# Mutating a nanobody against an isoprenyl transferase

The target was an isoprenyl transferase from Streptomycetaceae.

Target sequence: MNAGGPRHVGIVLDGNRRWAKERGLSPSDGHRIGFGRIPQVLSWCEESGIPLVTLWMLSTENLRRDPAEVEALMEIITGAVLQLSWAGRWRIRHLGEGDALPPRVAQAVRHAEQASADAPDTLTVNLAIAYGGRREIASAVRRLLGGWAREGVPADEAAKLLTVEDLSRAISGGQPDPDLLIRTSGERRSSGFLLWGGVGAELWFTPTYWPDFTRQHLTQALTHYREAHRR

Starting nanobody, numbered sequentially along the chain: EVQLVESGGGLVQPGGSLRLSCAASGFTFDDLLESWVRQAPGKGLEWVATISLRSLFIDYVDSVKGRFTISRDNAKKSLYLQMNSLRAEDTAVYYCAKFVLDPDGEIRDYRGQGTLVTVSS

Every structure and binding outcome described here was predicted by a computer model, not measured.

Design 1. The first mutations were F57Y in the nanobody's CDR2 loop and D109H in CDR3. F57 lay against target residues I76, G79, A80 and Q83, while D109 had no consistent partner. The modelled interface improved, and this design became the current lead. Y57 kept the same four neighbours, H109 made no lasting contact, and the nanobody's F99 now reached target H111. The contacts did not reveal which mutation was responsible.

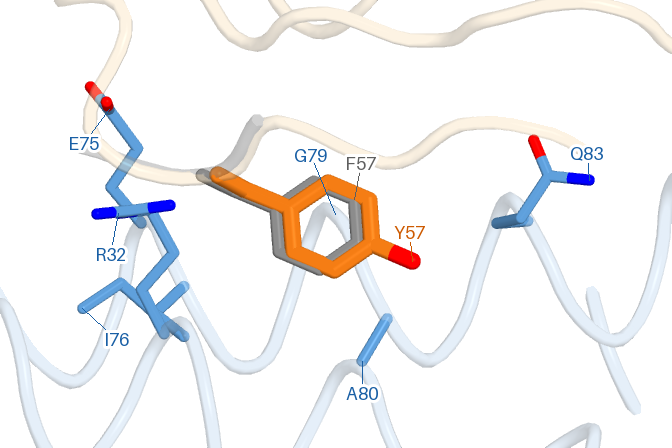
F57Y, with the old side chain in gray, the new one in orange and target residues R32, E75, I76, G79, A80 and Q83 in blue. Only one of the repeated predictions is pictured each time, with dashes for its possible hydrogen bonds; the description keeps to bonds found in a majority of the models.

Design 2. R54Q and Y57N both changed CDR2. R54 had formed a salt bridge with target E75 and a hydrogen bond to the backbone of E71, while Y57 covered the helical patch from I76 to Q83. The pair came out far behind in the prediction, and the nanobody could not be placed reliably. Losing the positive charge, the aromatic ring or both could have been the cause.

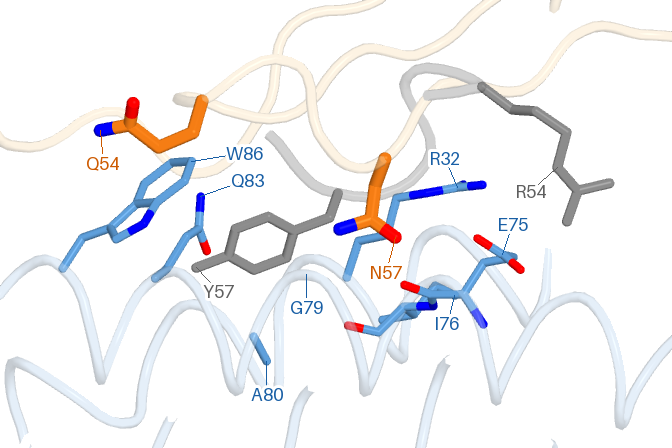
R54Q and Y57N, with target residues including E75, I76, G79, A80 and Q83.

Design 3. Y57S, on its own, replaced the ring resting on target I76, G79, A80 and Q83. The modelled interface deteriorated sharply, leaving no dependable binding position. Glycine and alanine make a low, flat stretch of helix, and serine was probably too small and polar to cover it as phenylalanine and tyrosine had.

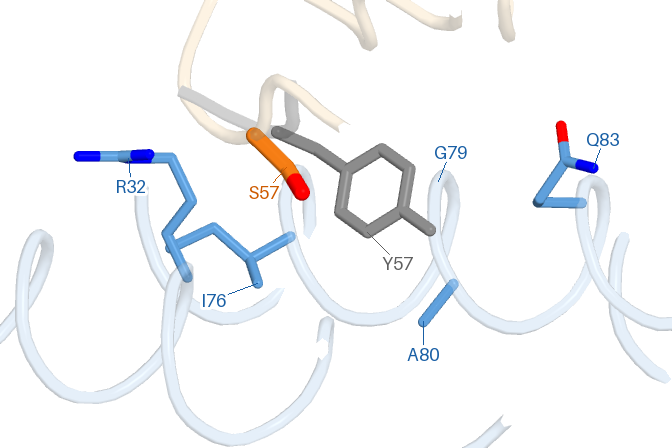
Y57S laid onto the earlier design's pose, beside target R32, I76, G79, A80 and Q83.

Design 4. S52R changed a CDR2 serine that sat against target E75 and hydrogen-bonded to it. In the prediction, this design fell far behind the current lead, with no trustworthy arrangement of the two proteins. Arginine can pair with glutamate, but this spot probably had room only for a short side chain.

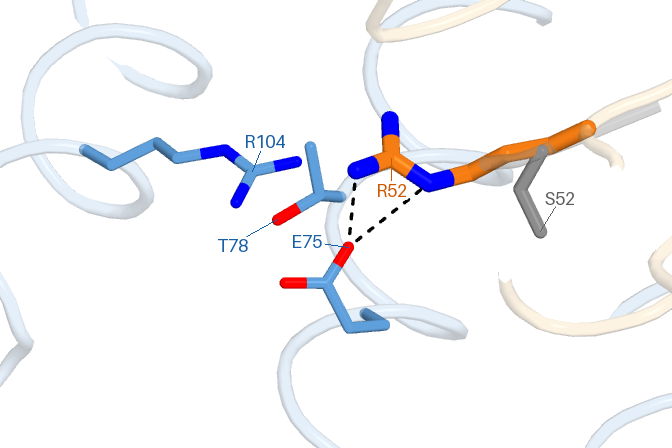
S52R with target E75, T78 and R104.

Design 5. L56G was combined with Y57F in CDR2. L56 had nestled against target A72, E75 and I76, next to Y57 on I76, G79, A80 and Q83. A large deterioration of the modelled interface followed, and the nanobody's placement became uncertain. The starting design had tolerated F57, so suspicion fell on glycine, which removes the side chain and loosens the backbone, though it was never tested alone.

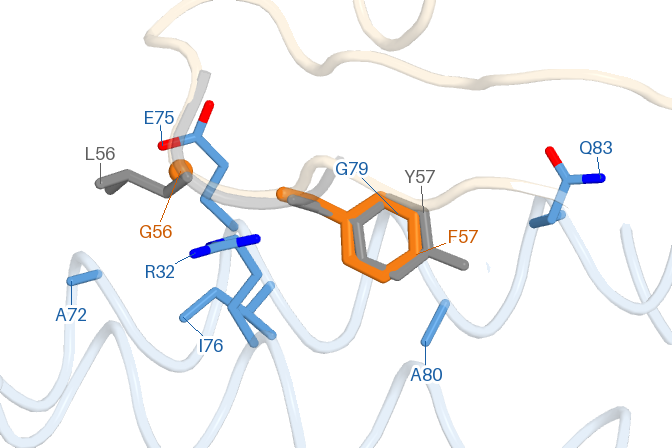
L56G and Y57F, with target residues including A72, E75, I76, G79, A80 and Q83.

Design 6. L53V shortened a CDR2 residue that only grazed target E75. It came out ahead in the prediction and was carried forward. V53 made a backbone hydrogen bond to E75, a contact that L53 had also shown in the starting design. Because the bond came from the backbone, valine may have helped indirectly, its branched side chain steadying the loop.

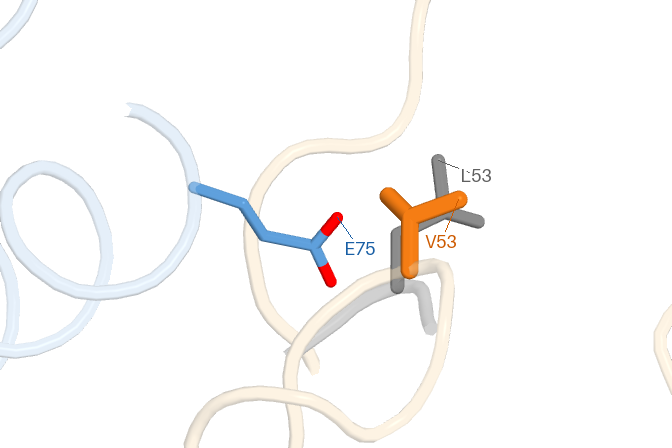
L53V beside target E75.

Design 7. I58D put an acid in place of a CDR2 isoleucine that had only faint contact with target R32. The modelled interface deteriorated, even though D58 formed a salt bridge with R32 and the nanobody's L33 gained contact with target Q83. The new charge pair may not have repaid the cost of pulling water away from both partners.

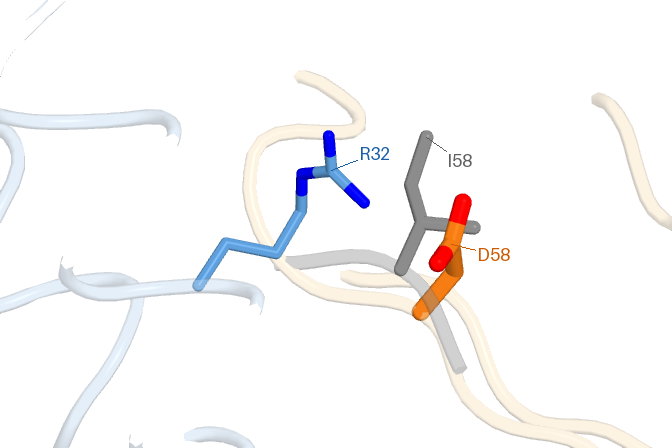
I58D beside target R32.

Design 8. H109M altered the CDR3 histidine, which in the current lead had come to rest on target W86. This design finished behind in the prediction. M109 still touched W86, but the nanobody's F99 lost its contact with target H111. Histidine's flat ring may have organized this part of the loop better than flexible methionine did.

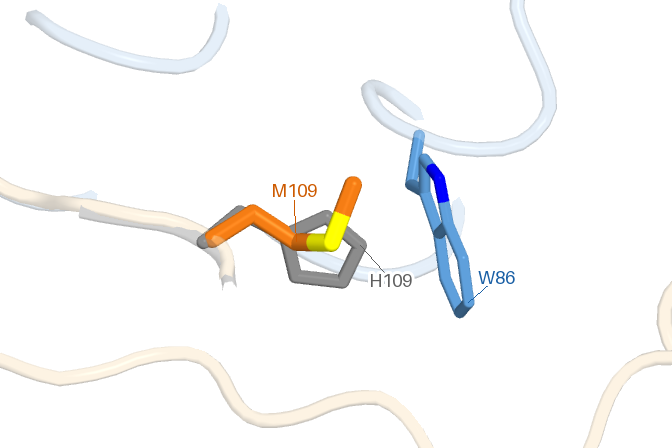
H109M beside target W86.

Design 9. L56D in CDR2 was paired with I107Q in CDR3. L56 had leaned on target A72, E75 and I76, and the nanobody's I107 on target Q107, A108 and H111. The modelled interface deteriorated badly, and no credible complex emerged. Both mutations made a hydrophobic contact polar, and D56 may also have been repelled by target E75, but their effects could not be separated.

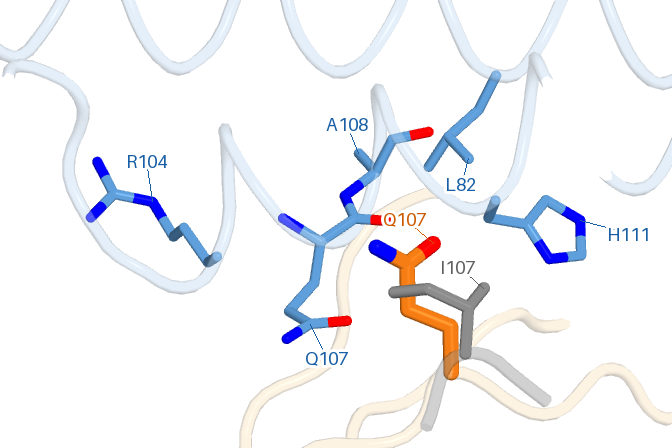
I107Q laid onto the earlier design's pose, with target L82, R104, Q107, A108 and H111.

Design 10. L56P changed only the CDR2 leucine lying on target A72, E75 and I76. The prediction put it far behind, without a reliable docking position. Proline could have bent the loop, although it also shared a simpler feature with the glycine and aspartate tried here: none offered leucine's hydrophobic reach.

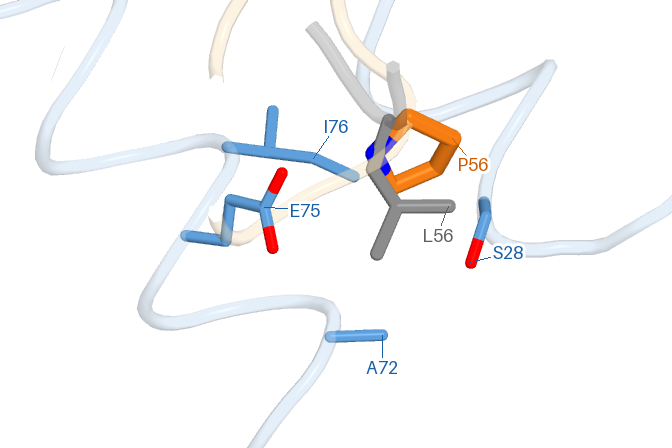
L56P laid onto the earlier design's pose, with target S28, A72, E75 and I76.

Design 11. I58M swapped the CDR2 isoleucine that brushed target R32 for a longer, unbranched side chain. It came out behind the current lead in the prediction. M58 did settle against R32, so simply reaching the arginine appeared insufficient, perhaps because holding a flexible chain still has a cost.

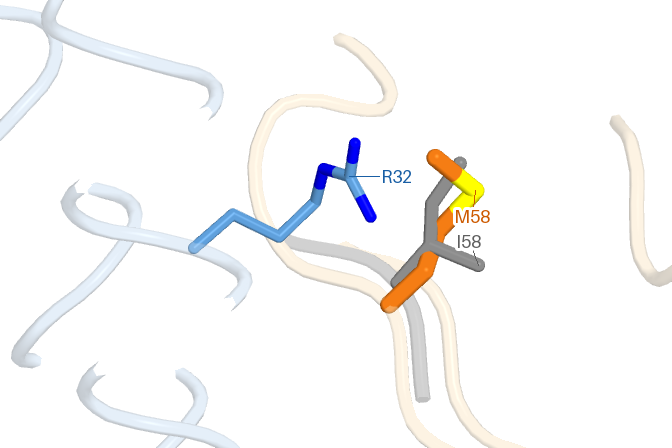
I58M beside target R32.

Design 12. I58F placed an aromatic ring at the same position, where isoleucine had skimmed target R32. The modelled interface improved, making this the current lead. F58 lay against R32. A rigid ring can interact well with arginine's flat, positively charged end, which could explain why it fared better than aspartate or methionine.

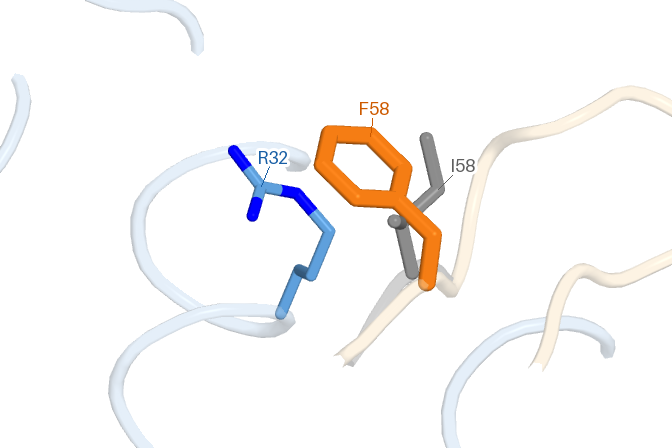
I58F beside target R32.

Design 13. S52R was tried with V53 and F58 now in place, again replacing the serine hydrogen-bonded to target E75. The design landed far behind in the prediction, and its binding position was unresolved. The nearby mutations had apparently made no extra room for arginine.

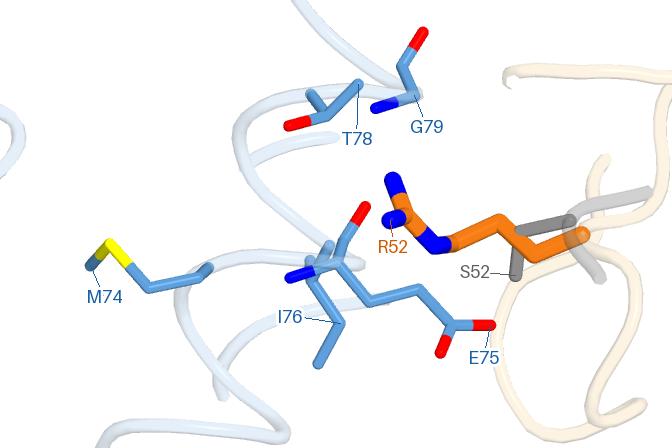
S52R laid onto the earlier design's pose, with target M74, E75, I76, T78 and G79.

Design 14. R54S in CDR2 came with I107Y in CDR3. R54 had held the salt bridge to target E75, while I107 sat on target Q107, A108 and H111. The modelled interface deteriorated greatly. S54 hydrogen-bonded to E75, and Y107 kept isoleucine's neighbours while adding a hydrogen bond to the backbone of target R104. However, the salt bridge was gone and the nanobody shifted, so its L32 left target L82 and its W47 left target W86. The new bonds probably could not offset those losses, and either mutation might have caused the shift.

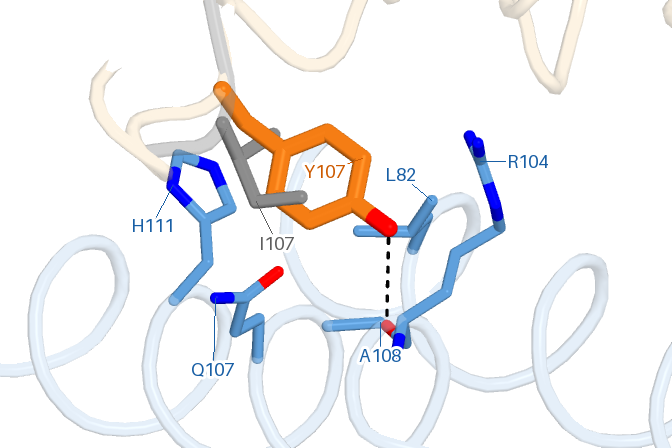
I107Y with target L82, R104, Q107, A108 and H111.

Design 12 was the best overall, carrying L53V, F57Y, I58F and D109H. It came out far ahead of the starting nanobody in the prediction, with a confidently modelled interface.

Final sequence: EVQLVESGGGLVQPGGSLRLSCAASGFTFDDLLESWVRQAPGKGLEWVATISVRSLYFDYVDSVKGRFTISRDNAKKSLYLQMNSLRAEDTAVYYCAKFVLDPDGEIRHYRGQGTLVTVSS

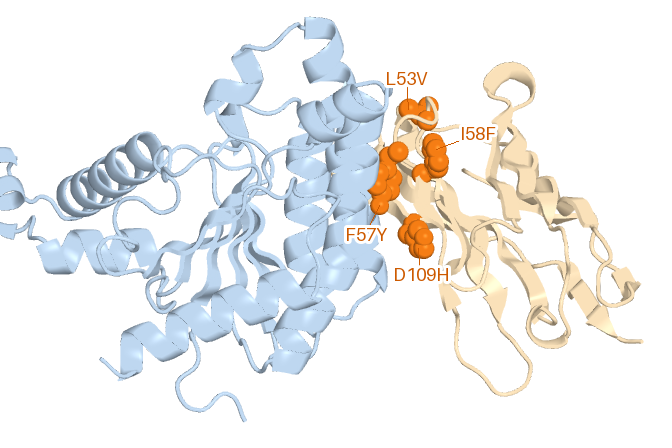
The final complex, with the target in pale blue, the nanobody in pale orange and the side chains that differ from the start as orange spheres.

The predictions favored a binder that surrounded target E75 with polar contacts and covered the nearby helices with hydrophobic side chains. In CDR2, that meant a small hydrogen-bonding serine at 52, valine at 53, a salt-bridging arginine at 54, leucine at 56, an aromatic ring at 57 over target G79 and A80, and phenylalanine at 58 against target R32.

Elsewhere, the favored design had I107 against target A108 and H111, and H109 joining the nanobody's V37, W47 and F99 around target W86. Its L32 and L33 covered target L82, while W47 and T50 hydrogen-bonded to target Q83. Of these binder positions, only 107 and 109 were varied.

The predictions disfavored arginine at 52, proline at 56, serine at 57, aspartate or methionine at 58, and methionine at 109, along with every double mutation that removed R54, L56 or I107. A new salt bridge or hydrogen bond was no guarantee of a better modelled interface.